Substitutions in a nanobody against a Clostridium helix-turn-helix protein

The target is a helix-turn-helix domain-containing protein from Clostridium.

Target sequence: MIRVNLDKYLAKEERNVAWVYSKTGIAKTTLYKLRDNETTSISFDVLEKLCDLFNCEIKDMLEQHVKDIK

Starting nanobody, numbered sequentially along the chain: QVQLQESGGGLVQAGGSLTLSCAVSGLTISRYLMGWFRQAPGKEREFVAAINGKYGITYYTDSVKGRFTISRDNAKNTVFLQMNSLKPEDTAVYYCAAVRKVPDDRRTYAGAYDYWGQGTQVTVSS

Predicted structure:
Amino acid sequence: MIRVNLDKYLAKEERNVAWVYSKTGIAKTTLYKLRDNETTSISFDVLEKLCDLFNCEIKDMLEQHVKDIK
Amino acid sequence: QVQLQESGGGLVQAGGSLTLSCAVSGLTISRYLMGWFRQAPGKEREFVAAINGKYGITYYTDSVKGRFTISRDNAKNTVFLQMNSLKPEDTAVYYCAAVRKVPDDRRTYAGAYDYWGQGTQVTVSS
């Protein structure tokens, strides 16, 4: 499964969704879903803005997890 | 060829102020995380401040918060460090550094930065 690490960056920087909105203009409703991993997609524009805001690479914002095989 | 050139260092009495400049060529600072590090004799190079070139978001080590201000002028491709209320423990060689993106939030790690200036000496007398 793929997850978005916005929640991890917000916690580490001690910031919230309102701050990200104020800097990037990404709609708060979109940011809440990304923070909570309640979406199955992210636009290239949003991804670029988040990576530029946190000075991180795409691979740091998006993680792919391989679940244990049963 | 990337070049970072610091200037503005010198001798100042405690409580005084200095402004450091870092003139950059060979890269566009608006696309980079720009930082200031310092190294006192016999110590490791330590993080002072950083600025996100695109959004202007600033970061400071705790010991300089409220006293130092990092800024940039993207049109001049130059980064600044305004140092107020200087203390003898601020005495160090100050280095400008640059990196495109830092992996795993290593913003404060000198090893995360790809480009470095030669340094400028700041000496604060008591």

Every structure and outcome here comes from prediction, not laboratory measurement.

1. What Tyr32Glu/Leu33Pro/Arg100Lys does to predicted binding, relative to the starting design, is reduce it. Originally Leu33 rests against target Asn55, which Tyr32 and Arg100 only graze. The variant cannot be placed reliably, so its contacts are unknown, though proline may distort the CDR1 loop. The start remains the incumbent, the best design so far.

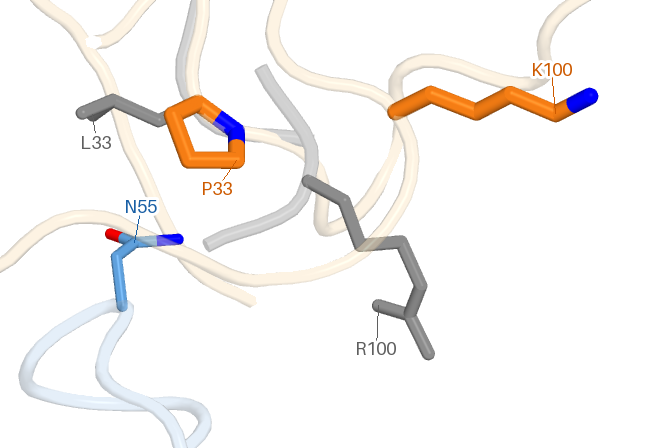
Arg100Lys and Leu33Pro overlaid on the earlier pose near target Asn55, with old side chains gray, new ones orange and target residues blue. Dashes in these pictures mark polar contacts in a single prediction; the text counts only contacts that most of the models share.

2. Think of Ile57Val/Lys101Tyr/Asp104Pro as an upgrade to predicted binding. Val57 keeps isoleucine's contacts with target Trp19 and Lys23, while Tyr101 lies against target Cys56 and Glu57, giving up lysine's packing with Asn55. Pro104 meets target Tyr9 and removes a negative charge near target Asp60, plausibly relieving repulsion. Binder Pro103 now reaches that aspartate, and binder Tyr59 hydrogen-bonds to target Glu13. All three substitutions carry forward, sharing the credit.

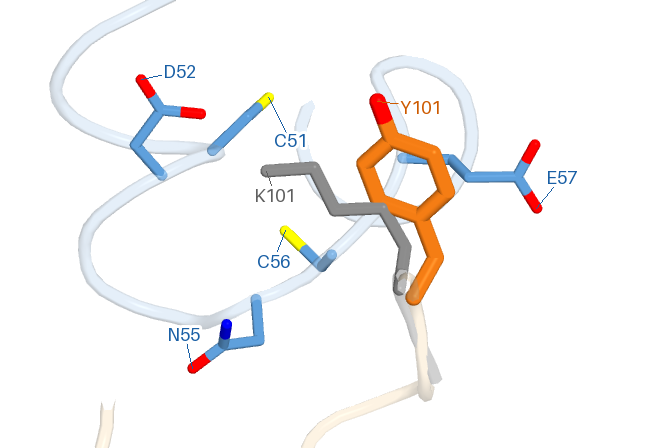
Lys101Tyr with target Cys51, Asp52, Asn55, Cys56 and Glu57.

3. For Lys54Arg/Tyr109Asn/Asp114Thr, the computed affinity improves. Lys54 forms a salt bridge only with target Asp52, whereas arginine's broader charged group spans both Glu48 and Asp52. Binder Arg31 gains bridges to both acids and Arg100 to Asp52, although the recent Tyr59 and Pro103 contacts disappear. Positions 109 and 114 have no lasting contact before or after, so charge pairing is the likeliest explanation. This variant becomes the incumbent.

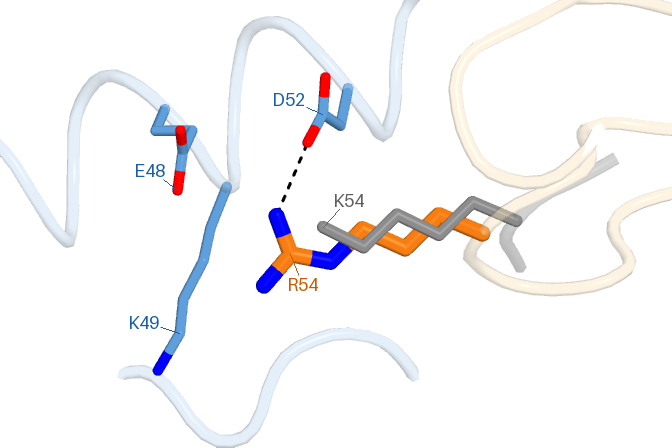
Lys54Arg with target Glu48, Lys49 and Asp52.

4. Arg31His/Val57Phe/Pro104Arg gives a large predicted affinity loss, and no dependable complex emerges. Histidine, shorter and mostly neutral, is unlikely to preserve Arg31's salt bridges. Phenylalanine might crowd target Trp19, and Arg104 puts positive charge where proline touches target Tyr9, Lys12 and Glu13. Any of these could contribute, and the incumbent stays.

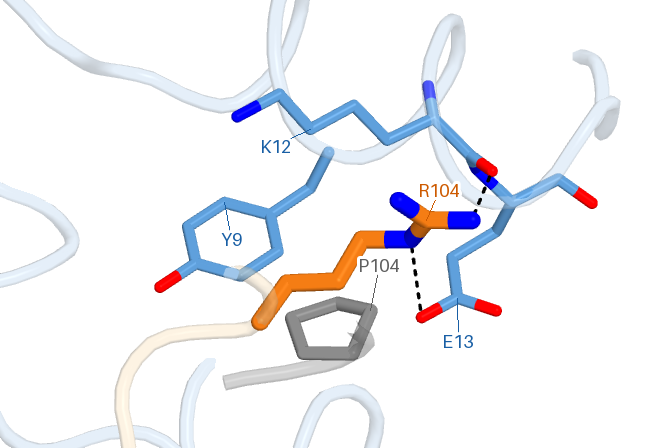
Pro104Arg with target Tyr9, Lys12 and Glu13.

5. What Tyr55Phe/Pro104Val does to modelled binding is improve it. Phe55 retains tyrosine's contacts with target Lys23, Thr24, Asp52 and Leu53 and adds Lys49. A ring without a hydroxyl may settle better among the leucine and the lysines' hydrocarbon stems. Val104 touches the same target residues as proline. The pair enters the incumbent together.

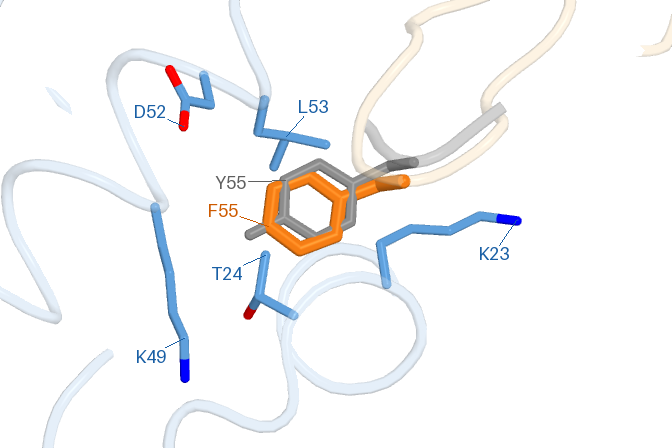
Tyr55Phe with target Lys23, Thr24, Lys49, Asp52 and Leu53.

6. Think of Leu33Tyr/Val104Tyr as a major downgrade to predicted binding. Tyr33 presses on target Asn55 more fully than leucine, while Tyr104 hydrogen-bonds to the backbone of target Lys12 but loses valine's contact with Tyr9. These contacts do not readily explain so large a drop; perhaps the rings are too bulky. Neither is kept.

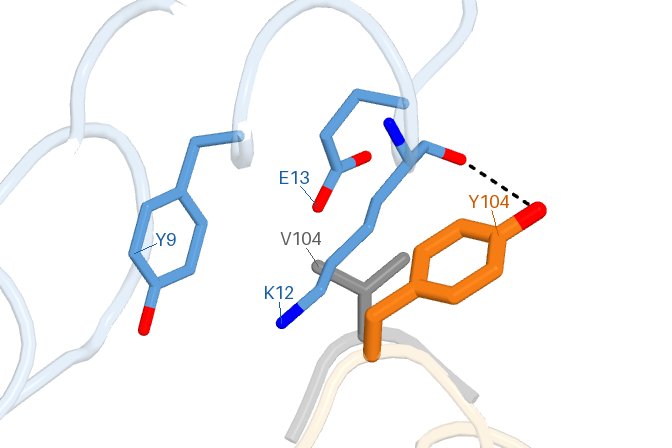
Val104Tyr with target Tyr9, Lys12 and Glu13.

7. For Tyr32Ser/Val104Pro/Ala110Pro, the expected affinity holds roughly steady. Ser32 grazes target Asn55 as tyrosine does, and position 110 still has no stable contact. Pro104 keeps target Tyr9 and Glu13 but drops Lys12, suggesting that either compact nonpolar residue can serve here. The incumbent is unchanged.

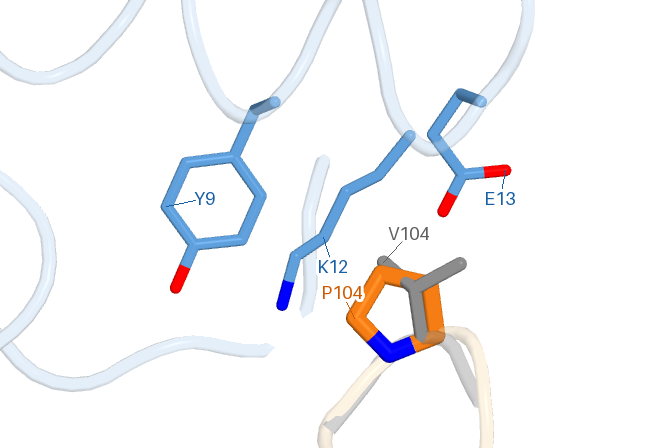
Val104Pro with target Tyr9, Lys12 and Glu13.

8. Arg54Lys/Phe55Tyr brings a large predicted affinity loss. Both substitutions restore starting residues in CDR2. Lys54 holds target Asp52 but not Glu48, Tyr55 loses target Lys49, and binder Arg31 also releases Glu48. Even conservative swaps can apparently unsettle a charge network, though their separate costs are unknown. The incumbent stands.

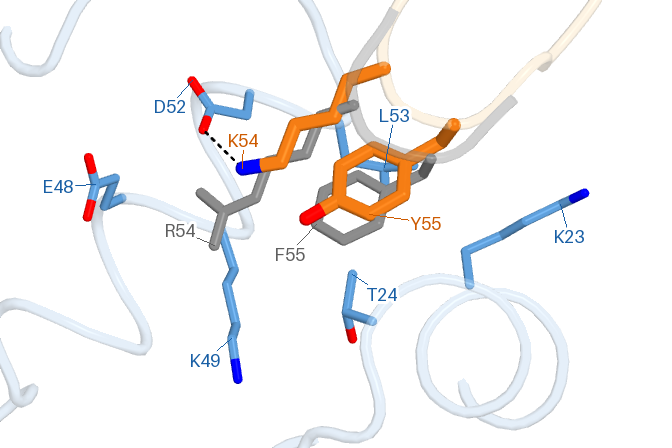
Phe55Tyr and Arg54Lys near target Lys23, Glu48, Lys49 and Asp52.

9. What Leu33Ala/Phe55Tyr/Arg107Tyr does to predicted binding is reduce it sharply. With no trustworthy placement for the variant, the explanation must come from the incumbent. There, Arg107 forms a salt bridge with target Glu13, which neutral tyrosine cannot reproduce. The altered ring at 55 and smaller residue at 33 may add to the cost. Nothing carries forward.

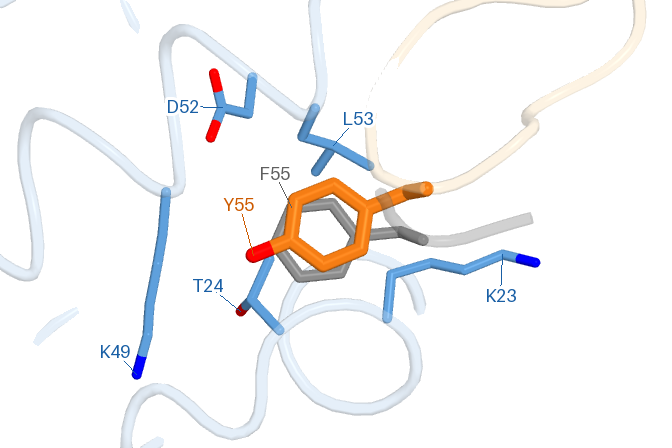
Phe55Tyr with target Lys23, Thr24, Lys49, Asp52 and Leu53.

10. Think of Arg31His/Val57Leu/Tyr59Asn as a steep downgrade to computed binding. How the variant docks is uncertain. As in step 4, histidine probably forfeits the bridges to target Glu48 and Asp52, but both steps also enlarge Val57 beside target Trp19, so the causes remain entangled. Tyr59 only brushes target Glu13 in the incumbent, which stays.

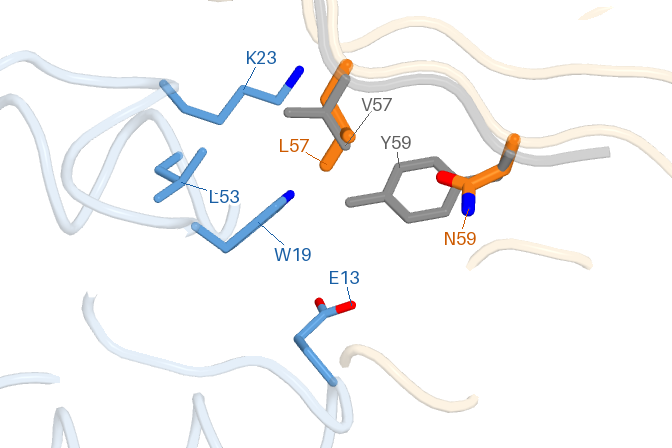
Val57Leu and Tyr59Asn with target Glu13, Trp19, Lys23 and Leu53.

11. For Arg54Lys/Phe55Tyr/Val57Thr, the predicted affinity declines greatly. The contact losses of step 8 recur, and binder Arg31 now loses both bridges. Thr57, a polar counterpart of valine, keeps target Trp19 but not Lys23. New hydrogen bonds, from Tyr55 to the backbone of target Lys23 and from Tyr59 to target Glu13, apparently cannot compensate. The variant is dropped.

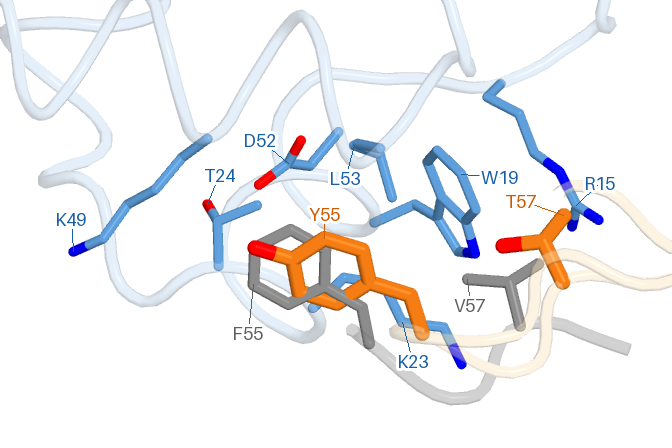
Phe55Tyr and Val57Thr near target Trp19, Lys23, Lys49 and Leu53.

12. Arg54Lys/Phe55Tyr/Tyr101Arg yields a predicted affinity loss. Contacts with target Glu48 and Lys49 go again, as do both Arg31 bridges. Arg101 keeps tyrosine's partners while adding a salt bridge to target Asp52 and hydrogen bonds to the backbone of target Cys51 and Cys56. That may explain a milder fall than in step 8, but the incumbent remains ahead.

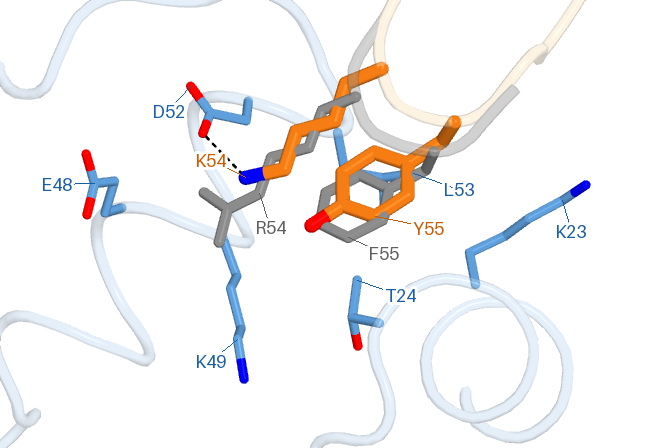
Phe55Tyr and Arg54Lys near target Glu48, Lys49, Asp52 and Leu53.

13. What Asn52Gly/Arg54Lys/Val57Ile does to modelled binding is reduce it severely, leaving no reliable bound arrangement. In the incumbent, binder Asn52 hydrogen-bonds to target Asn55 and to the backbone of target Asp52 and Leu53. Glycine has no side chain for this job and may loosen the loop, though the other two substitutions could also matter. None is adopted.

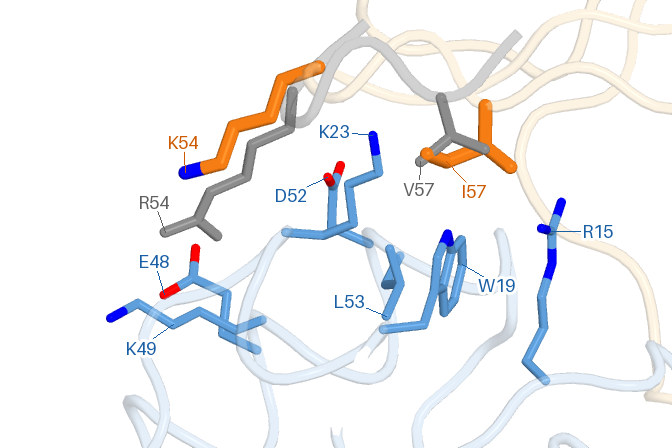
Val57Ile and Arg54Lys near target Trp19, Lys23, Glu48 and Asp52.

14. Think of Arg54Lys/Phe55Tyr/Val104Pro as a downgrade to expected binding. Lys54 and Tyr55 again miss target Glu48 and Lys49, Arg31 loses its bridges, and Pro104 retains only target Tyr9. Binder Leu33 and Tyr59 gain contacts, but they do so in step 11 too, so why this decline is milder is unclear. The incumbent holds.

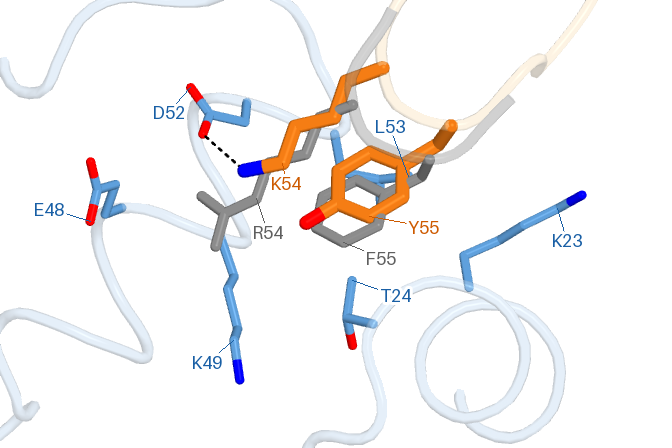
Phe55Tyr and Arg54Lys near target Thr24, Glu48, Lys49 and Asp52.

15. For Arg54Lys/Phe55Tyr/Tyr101Leu, the computed affinity declines steeply. Alongside the familiar losses at binder positions 31, 54 and 55, Leu101 keeps target Glu57 but gives up Cys56. Unlike Arg101 in step 12, it offers no charge or side-chain hydrogen bonds that might offset them. The variant is set aside.

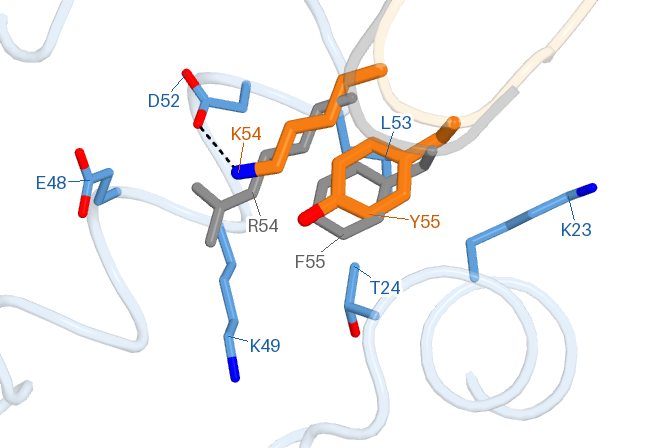
Phe55Tyr and Arg54Lys near target Lys23, Glu48, Lys49 and Asp52.

16. Tyr32Phe/Tyr59Asp leads to a predicted affinity loss. Phe32 skims target Asn55 much as tyrosine does, Asp59 loses the faint contact with target Glu13, and binder Arg107 gains packing and a hydrogen bond with target Phe54. The contacts explain little, although an acid near that glutamate could be repelled. The incumbent is retained.

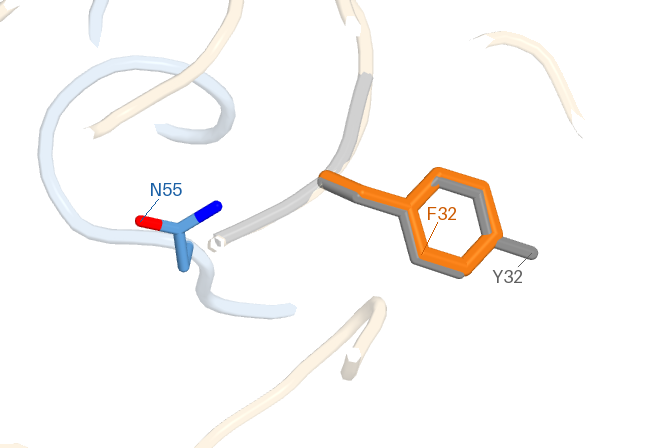
Tyr32Phe with target Asn55.

17. What Arg31Lys/Phe55Tyr/Val104Ala does to predicted binding is reduce it. Despite its positive charge, Lys31 makes no lasting contact, and binder Arg54 loses target Glu48, suggesting that arginine's reach and shape matter. Tyr55 again misses target Lys49, while little Ala104 trades valine's packing for a glancing touch on target Glu13. These substitutions are not kept.

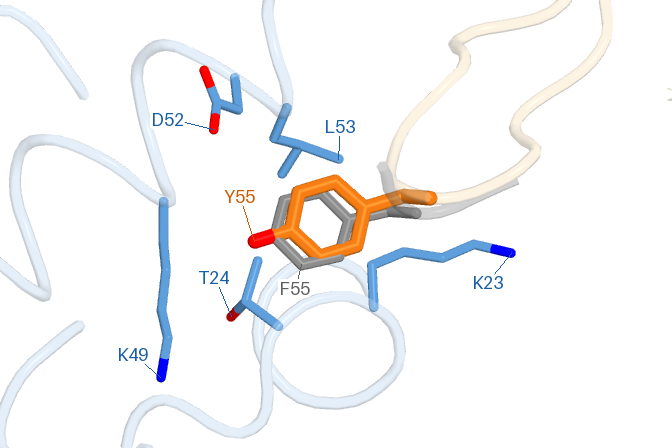
Phe55Tyr with target Lys23, Thr24, Lys49, Asp52 and Leu53.

The best design overall comes from step 5 and differs from the start by Lys54Arg/Tyr55Phe/Ile57Val/Lys101Tyr/Asp104Val/Tyr109Asn/Asp114Thr. It is predicted to bind far better than the start, with moderate confidence in the modelled interface.

Final sequence: QVQLQESGGGLVQAGGSLTLSCAVSGLTISRYLMGWFRQAPGKEREFVAAINGRFGVTYYTDSVKGRFTISRDNAKNTVFLQMNSLKPEDTAVYYCAAVRYVPVDRRTNAGAYTYWGQGTQVTVSS

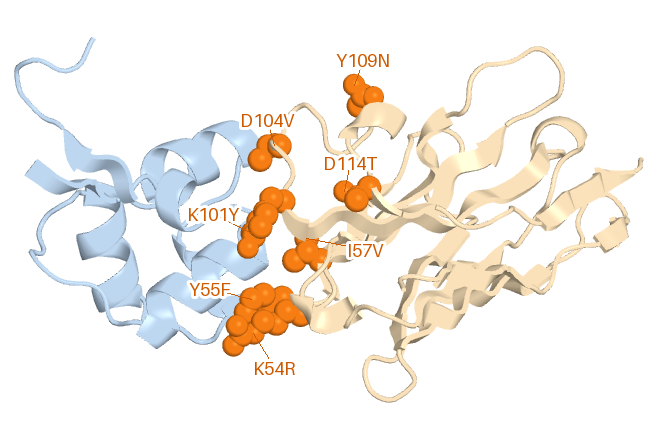
The whole final complex, with the target pale blue, the binder pale orange and side chains that differ from the start as orange spheres.

Against this target, the predictions favor arginines at binder positions 31 and 54 to span target Glu48 and Asp52, supported by binder Arg100, with Arg107 pairing with target Glu13. They also favor well-fitted packing: Phe55 against target Lys23, Lys49 and Leu53, Val57 against target Trp19, and a compact valine or proline at 104 against target Tyr9. Binder Tyr101 covers target Cys56 and Glu57, though arginine may also suit that position. Hydrogen bonds from binder Asn52 and the Val102 backbone hold the region around target Asn55.

The predictions disfavor variants with histidine or lysine at 31, lysine at 54 combined with tyrosine at 55, bulky residues at 57 or 104, or the loss of Asn52 or Arg107. Acids at 59 or 104, near the target's own, also look unhelpful. Because every step changes several residues at once, each single-position preference remains an inference.